Engineer: The target is UPF0102 protein A2V92_01755 from Candidatus Muproteobacteria.

Target sequence: MPADDPVNLSHGRQAEDLARRHLGRNGLKFLQSNYRCPFGEIDLVMLDGDTIVFVEVRYRARADFGAPAETVDARKQGRLRATAAHFLQRERWASKKPCRFDIVAVTGAGTDSLRWLQNAF

Starting binder sequence: DKEDEIDEALDAFFKIARQAVRQRLNLKEFKKLFSKKNPKEAELLKPYFSEFEKFYKKFMKKIKGKKLSDDELEDKFLDAMIKFWKKINKMRKQ

Modelled complex:
């Protein structure tokens, strides 16, 4: 079941919008959001020159507890890599381009920190 | 093009396979479900189906009798599907 909590959807969408705008200001071109296949999903797909950038957006309301927002465990990394491979196989124009995985971590509370980790995994 | 159609058929195949594993369907039940919903895709995937049968039987045997939540079952099967997908793609390149 997808989550129906409007607050969760709003924070996730806000974090994704912040990430997309930040990456755009830094010269990355938006390709699409919420790429899905049978193996998983990718929050943002961007283009940095010739490089396809697969972006995981993480949101935390508070920075003081839990695992760092910029980490993605090995199981999740595997699913993201498989989903990216699926994208590259389906999009012939992209199939021979280099790619990388970035994390954008957004910590809530006002004009908040956004941390962009290139080649995070 | 034909490679695009095979890609779409594999997506449909894996979608039905996830449903079949969640419902603990045996191989015969899975094949019936897939062919009923996806007859064109089943025809396109015929060259690969013996490999899938081995894969599905092995996975279902591995989880037999285990009490797994839907999420745990999907996680285990997702890892297996990815390995299988890579194997099929190697076969397609030959």
């Amino acid at each position: 079941m997808p989550a129906d909590d409007p607050v969760n959807l709003s924070h996730g969408r806000q974090a994704e919008d912040l990430a997309r705008r930040h990456l755009g200001r830094n010269g990355l071109k938006f390709l699409q959001s919420n790429y899905r296949c049978p193996f998983g999903e990718i929050d943002l797909v961007m283009l940095d020159g010739d490089t396809i950038v697969f972006v995981e957006v993480r949101y935390r309301a508070r920075a003081d507890f839990g695992a760092p927002a910029e980490t993605v465990d090995a199981r999740k990394q595997g699913r993201l890599r498989a989903t990216a491979a699926h994208f590259l196989q389906r999009e012939r124009w992209a199939s021979k381009k280099p790619c990388r995985f970035d994390i954008v971590a957004v910590t809530g509370a006002g004009t908040d920190s956004l941390r962009w980790l290139q080649n995070a995994f | 093009d034909k490679e695009d159609e095979i890609d779409e058929a594999l997506d449909a195949f894996f979608k039905i396979a996830r449903q079949a594993v969640r419902q603990r369907l045996n191989l015969k039940e899975f094949k019936k479900l897939f062919s009923k919903k996806n007859p064109k895709e089943a025809e396109l995937l015929k060259p690969y189906f013996s490999e899938f049968e081995k894969f599905y039987k092995k996975f279902m045997k591995k989880i037999k009798g285990k009490k797994l939540s839907d999420d745990e079952l999907e996680d285990k099967f997702l890892d297996a599907m990815i390995k299988f997908w890579k194997k099929i793609n190697k076969m397609r390149k030959q």

Analyst: Every structure here, and every gain, loss or lack of change, is computed rather than measured.

Engineer: What does Lys15Tyr + Glu74Asp do to the binder?

Analyst: Predicted affinity is about the same, so the start remains the running best. Neither original residue has a steady target contact. Tyr15, in helix 1, packs against target Cys37 and Pro38 and hydrogen-bonds to the Cys37 backbone, while Asp74, in helix 4, grazes target Arg79. Meanwhile, binder Asp7 loses its hydrogen bond to target Gln89.

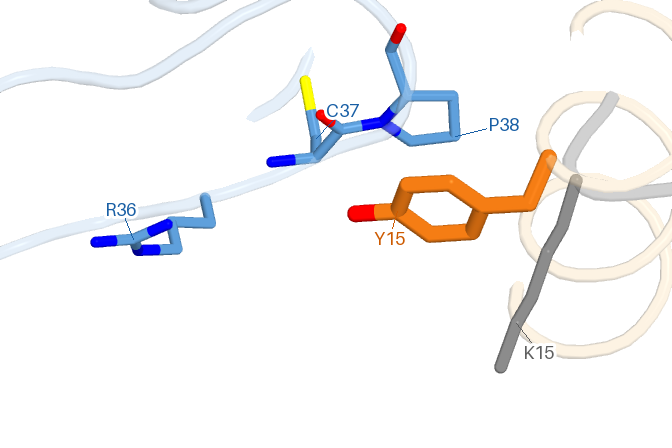
Lys15Tyr, with the old side chain gray, the new one orange, and target Arg36, Cys37 and Pro38 blue. Throughout, dashed lines are the polar contacts of just the one model drawn; a bond that most other predictions lack is treated as absent in the text.

Engineer: How about Phe14Met + Met81Ala?

Analyst: This variant is predicted to bind more weakly. In helix 1, Phe14 rests against target Pro38 and Phe39, whereas Met14 keeps only Pro38. In helix 4, Met81 packs against target Phe39, which alanine hardly reaches. Both swaps thin the nonpolar cover around that ring, a plausible cause.

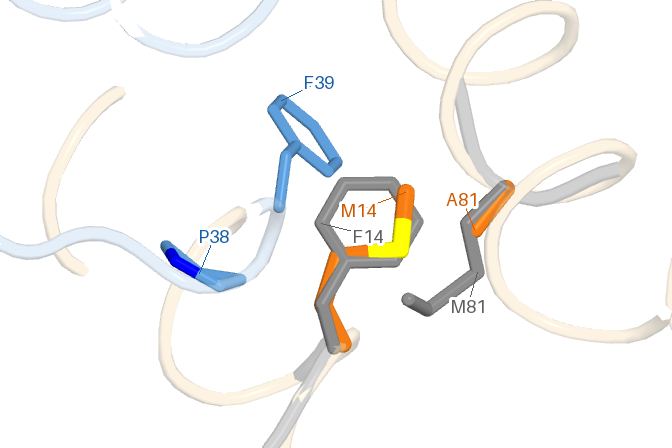
Phe14Met + Met81Ala beside target Pro38 and Phe39.

Engineer: And Ile82Tyr, in helix 4?

Analyst: It is predicted to be tolerated, without a gain. Tyrosine keeps isoleucine's packing against target Phe39 and Ala82 and adds Ala85. However, binder Phe14 loses target Phe39, and binder Asn89 loses its hydrogen bond to target Gln89, which may cancel the benefit.

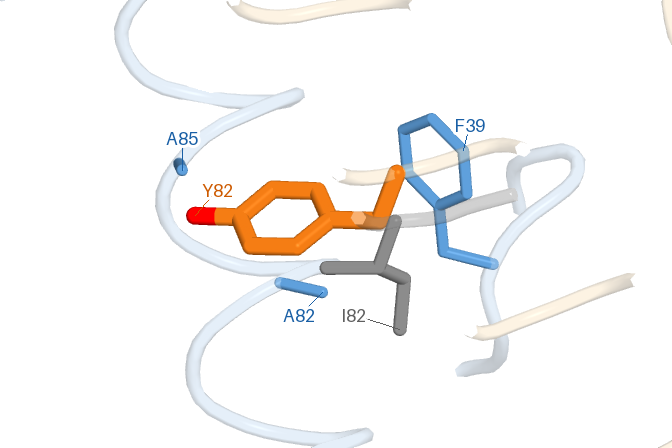
Ile82Tyr with target Phe39, Ala82 and Ala85.

Engineer: What happens with Phe14Tyr?

Analyst: Predicted affinity decreases sharply. The ring still meets target Phe39 but loses Pro38. Tyrosine adds only a hydroxyl, and polar groups are costly to bury without a partner, so this spot seems to favor a wholly nonpolar ring.

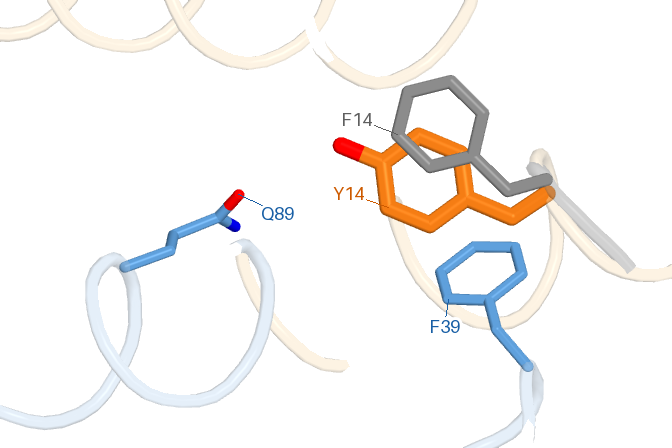
Phe14Tyr near target Phe39 and Gln89, with the old binder laid onto the new pose.

Engineer: What about Leu78Trp + Asn89Gln, both in helix 4?

Analyst: The predicted effect is negative. Leu78 lies against target Arg79, and tryptophan adds Phe39, Gly78 and Ala82, plus a hydrogen bond to the Phe39 backbone. But binder positions 7 and 89 lose their hydrogen bonds to target Gln89, binder Phe14 loses target Phe39, and binder Ile82 loses target Ala82. The bulky ring may displace its neighbors, though the swaps cannot be separated.

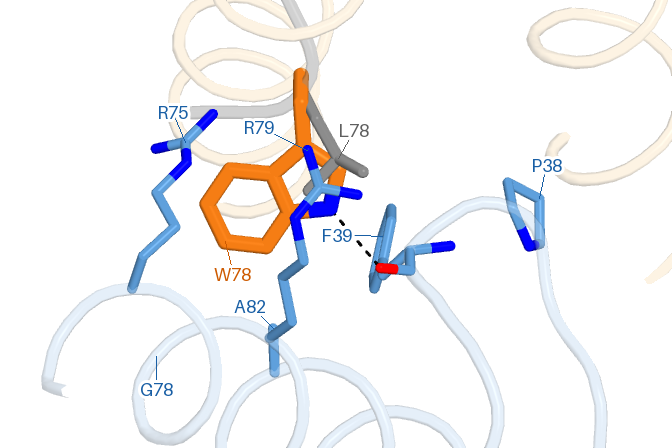
Leu78Trp among target Phe39, Gly78, Arg79 and Ala82.

Engineer: How does Phe14Tyr + Leu78His fare?

Analyst: It is expected to be a much weaker binder. No reliable bound arrangement emerges, so the fate of the old packing against target Pro38, Phe39 and Arg79 is unclear. Phe14Tyr is very damaging alone, which leaves histidine's part unknown.

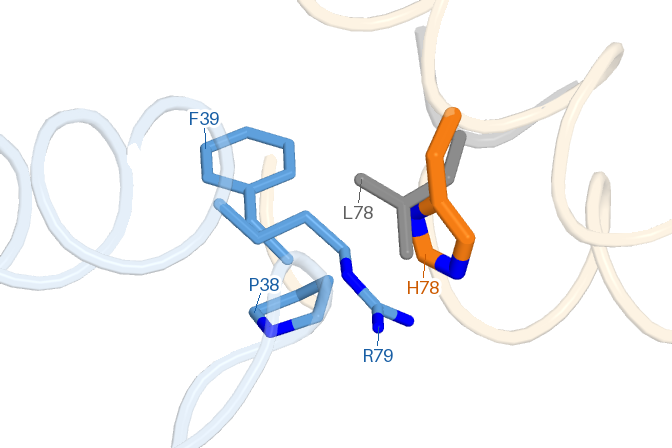
Leu78His near target Pro38, Phe39 and Arg79, with the variant laid onto the earlier pose.

Engineer: And Leu78Phe?

Analyst: Predicted affinity holds about level, and the start is still the running best. Phenylalanine keeps target Arg79 and adds Phe39, Gly78 and Ala82, but binder Asp7 and Asn89 lose their hydrogen bonds to target Gln89. Broader packing may simply be traded for polar contacts.

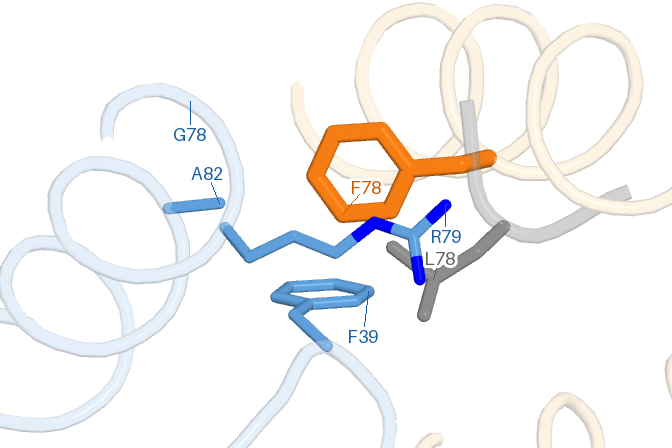
Leu78Phe with target Phe39, Gly78, Arg79 and Ala82.

Engineer: What comes of Ile82Val + Trp85Ile?

Analyst: The pair is predicted to be severely damaging. Trp85, in helix 4, spans target Phe39, Ala85, His86 and Gln89, next to the patch that binder Ile82 covers. The variant cannot be placed with confidence, but its smaller side chains probably leave much of that surface uncovered.

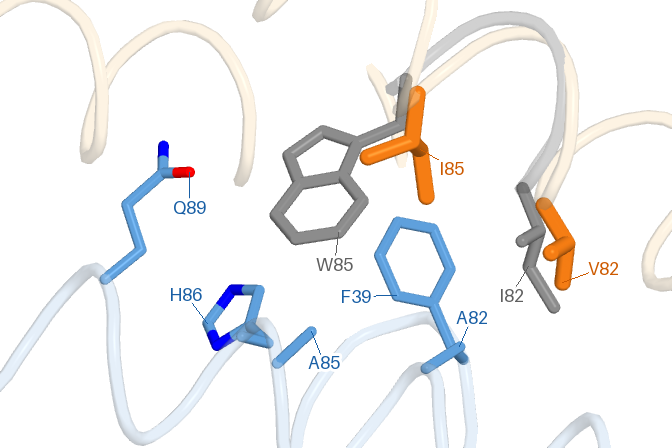
Ile82Val + Trp85Ile laid onto the earlier pose, with target Phe39, Ala82, Ala85, His86 and Gln89.

Engineer: What about Glu3Ser + Asp7Pro, early in helix 1?

Analyst: Predicted affinity decreases. Position 3 only brushes target Arg92 either way. Asp7 hydrogen-bonds to target Gln89 and leans on Arg90, whereas proline just packs against Gln89. Lacking a backbone amide hydrogen, proline may also disturb the helix, although its share is not isolated.

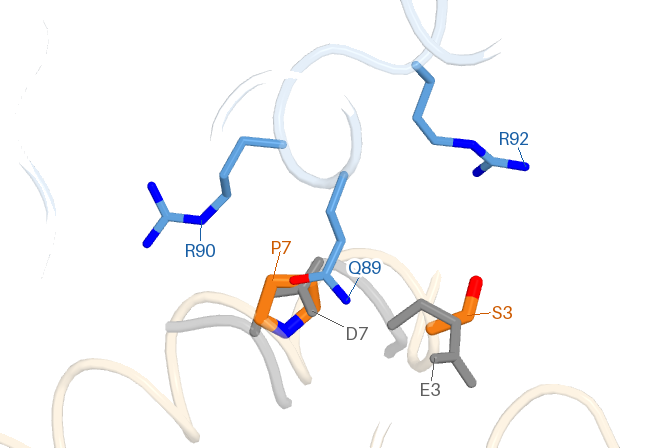
Glu3Ser + Asp7Pro near target Gln89, Arg90 and Arg92.

Engineer: How does Leu78Met compare?

Analyst: The predicted effect is neutral. Flexible, nonpolar methionine keeps target Arg79 and also reaches Phe39, while binder Arg18 loses its hydrogen bond to the target Pro38 backbone. The changes may offset each other.

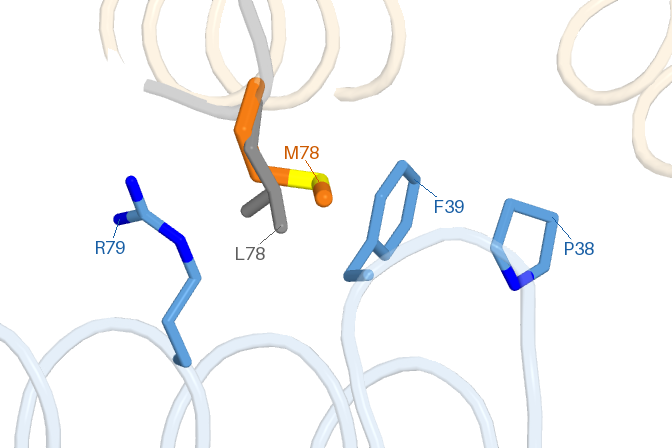
Leu78Met beside target Pro38, Phe39 and Arg79.

Engineer: And Ile82Lys + Trp85Met?

Analyst: This variant is predicted to bind far more weakly, and it has no dependable pose to inspect. Lysine brings a charge to where isoleucine meets nonpolar target Phe39 and Ala82, and methionine lacks tryptophan's broad face. Either could matter.

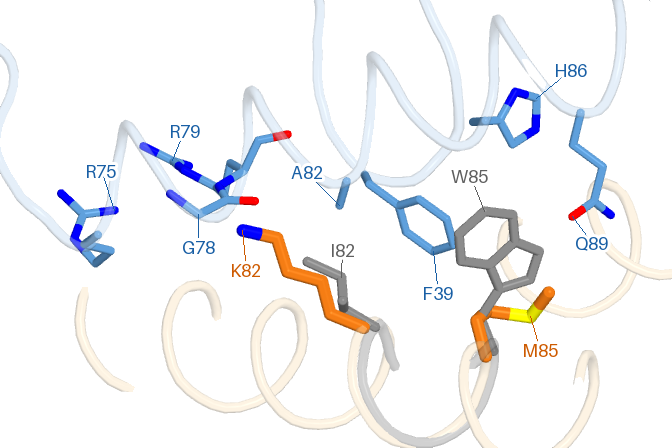
Ile82Lys + Trp85Met laid onto the earlier pose, near target Phe39, Arg79, Ala82, His86 and Gln89.

Engineer: What does Asp11Asn + Arg92Glu do?

Analyst: The predicted effect is strongly negative. Asp11, in helix 1, packs against target Pro38 and His86, hydrogen-bonds to His86 and forms a salt bridge with Arg90. Neutral asparagine keeps Pro38 but bonds instead to target Arg36, Glu41 and the Cys37 backbone. The pose shifts, and binder Asp7 and Arg18 lose their hydrogen bonds to the target. In helix 4, binder Arg92 only skims target Gln89, and glutamate has no steady contact. Losing the charge at position 11 is a plausible but unproven cause.

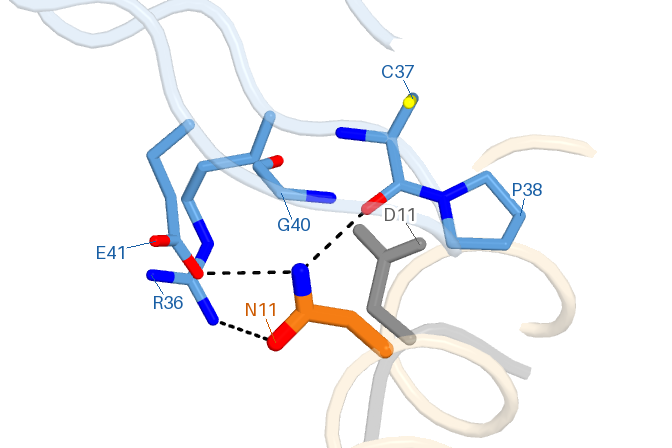
Asp11Asn near target Arg36, Cys37, Pro38 and Glu41, with the old binder laid onto the new pose.

Engineer: How about Asp4Phe + Asp11Glu?

Analyst: Predicted affinity decreases greatly. Glu11 keeps aspartate's contacts, while Phe4, in helix 1, gives up a salt bridge with target Arg92 and scarcely meets Arg90. The lost bridge or strain from the longer acid could contribute, but the contacts do not readily explain so large a drop.

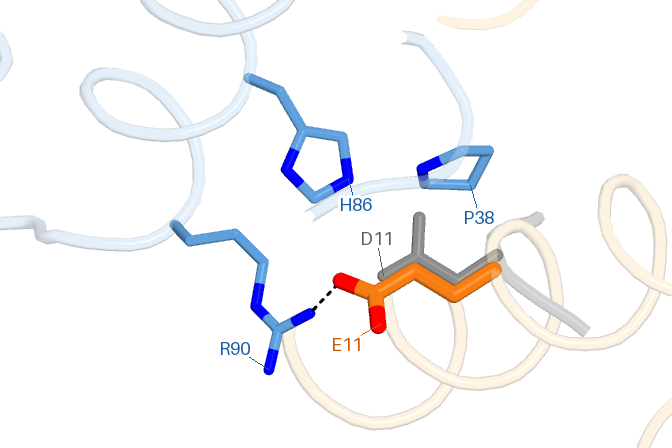
Asp11Glu with target Pro38, His86 and Arg90.

Engineer: What about Asp71Lys + Leu78Phe, in helix 4?

Analyst: This variant is predicted to bind more tightly and becomes the running best, so both swaps carry forward. Phe78 again extends leucine's contact with target Arg79 to Phe39, Gly78 and Ala82, now with no losses elsewhere. Since Leu78Phe alone is neutral, Asp71Lys appears to matter, at least in this pairing. Neither residue at position 71 has a steady target contact, so the mechanism is unclear.

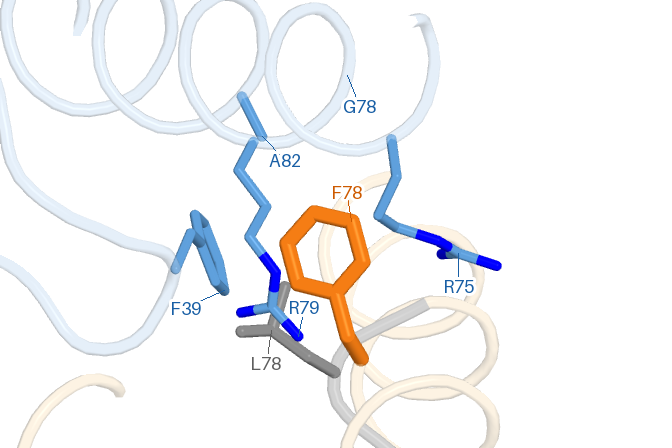
Leu78Phe among target Phe39, Arg75, Gly78, Arg79 and Ala82.

Engineer: On that design, what does Asp4Tyr + Phe14Tyr do?

Analyst: It is expected to be a far weaker binder than the running best. Its placement is too uncertain to assign contacts. The swaps alter the partners of target Arg92, Pro38 and Phe39, and the result matches the other variants carrying Tyr14.

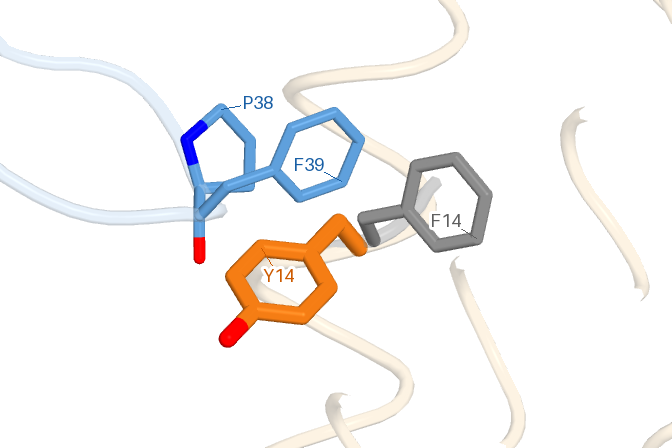
Phe14Tyr laid onto the earlier pose, beside target Pro38 and Phe39.

Engineer: And Asp4Tyr alone?

Analyst: It is predicted to be tolerated, but is not kept. Tyrosine loses the salt bridge with target Arg92 and just grazes Arg90, so that bridge seems dispensable here. This points to Phe14Tyr in the previous pair. It also casts suspicion on Asp11Glu earlier, though that variant has Phe4 and a different background.

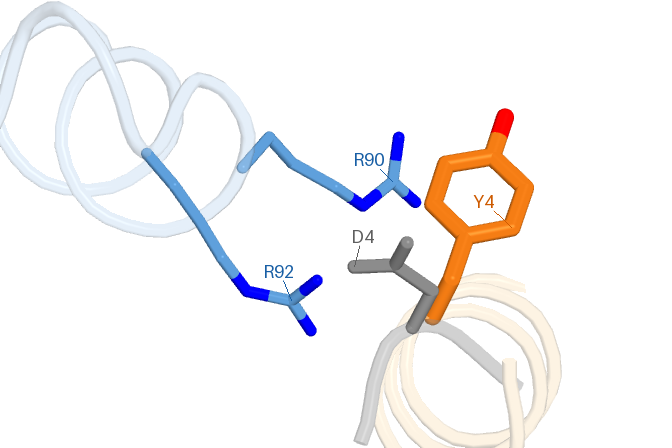
Asp4Tyr near target Arg90 and Arg92.

Engineer: What about Lys15Tyr alone?

Analyst: Predicted affinity increases, and the swap joins the running best. Where lysine has no steady contact, tyrosine lies against target Cys37 and Pro38 and hydrogen-bonds to the Cys37 backbone, probably extending the grip on that edge. Binder Asp75 also gains a backbone hydrogen bond with target Arg75. The earlier neutral result may reflect the accompanying Glu74Asp or the absence of Lys71 and Phe78.

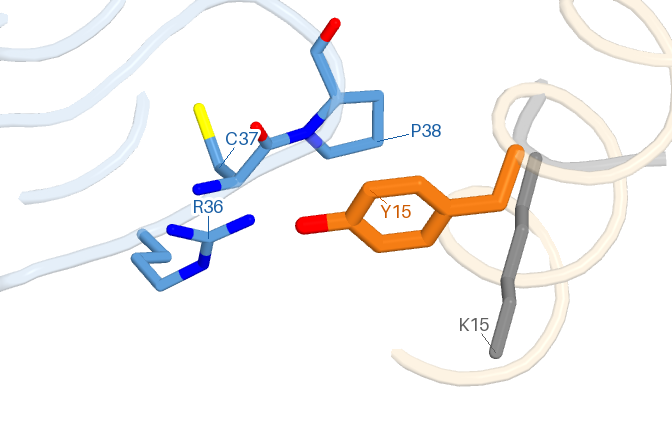
Lys15Tyr beside target Arg36, Cys37 and Pro38.

Engineer: How does Asp7Asn fare?

Analyst: Predicted affinity is essentially unchanged, so Asp7 stays. Both residues pack against target Arg90, and asparagine adds a backbone hydrogen bond with it. A negative charge seems unnecessary here.

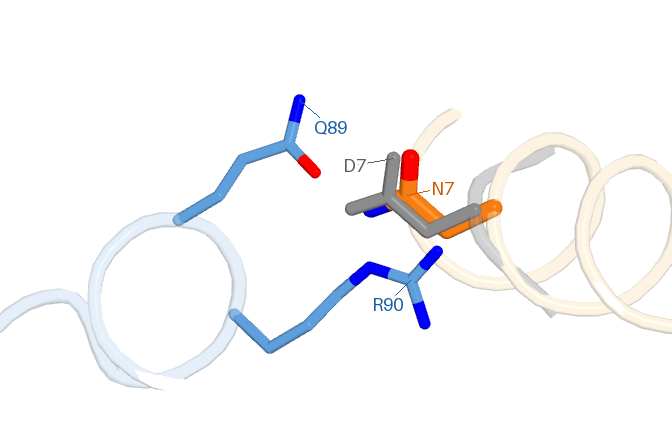
Asp7Asn with target Gln89 and Arg90.

Engineer: Which design is best overall?

Analyst: The one carrying Lys15Tyr + Asp71Lys + Leu78Phe. It is expected to be a stronger binder than the start, and its interface is modelled with confidence.

Final sequence: DKEDEIDEALDAFFYIARQAVRQRLNLKEFKKLFSKKNPKEAELLKPYFSEFEKFYKKFMKKIKGKKLSDKELEDKFFDAMIKFWKKINKMRKQ

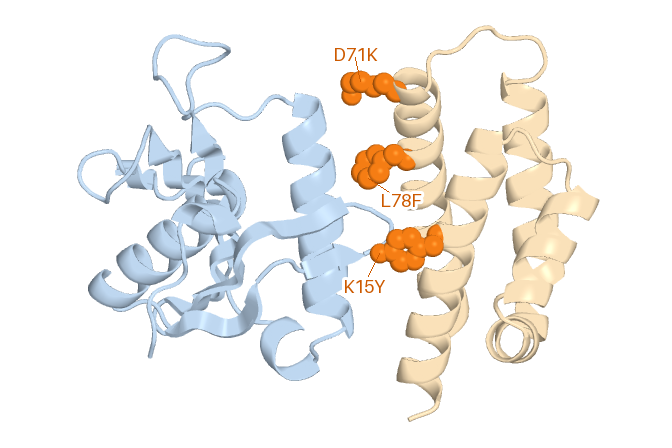
The whole final complex, with the target pale blue, the binder pale orange, and Lys15Tyr + Asp71Lys + Leu78Phe as orange spheres.

Engineer: So what does this target want from a binder?

Analyst: The predictions favor nonpolar cover over the target's Pro38 and Phe39 loop and the neighboring helix. Binder helix 1 supplies Phe14 and Tyr15, with Tyr15 and Arg18 hydrogen-bonding to the target backbone. Helix 4 supplies aromatic Phe78 and Trp85 alongside nonpolar Met81 and Ile82, and Phe78 brings a gain when paired with Lys71. Around this patch, acids meet arginines: binder Asp11 pairs with target Arg90, and binder Asp75 with target Arg75 and Arg79.

There is latitude in the binder for tyrosine at 4 or 82, asparagine at 7 and methionine at 78. The clearest thing to avoid is tyrosine at 14. Paired swaps also argue, less directly, against replacing Asp11, shrinking Met81 or Trp85, or placing proline at 7, tryptophan at 78 or lysine at 82. Added packing is favored when the existing contacts survive it.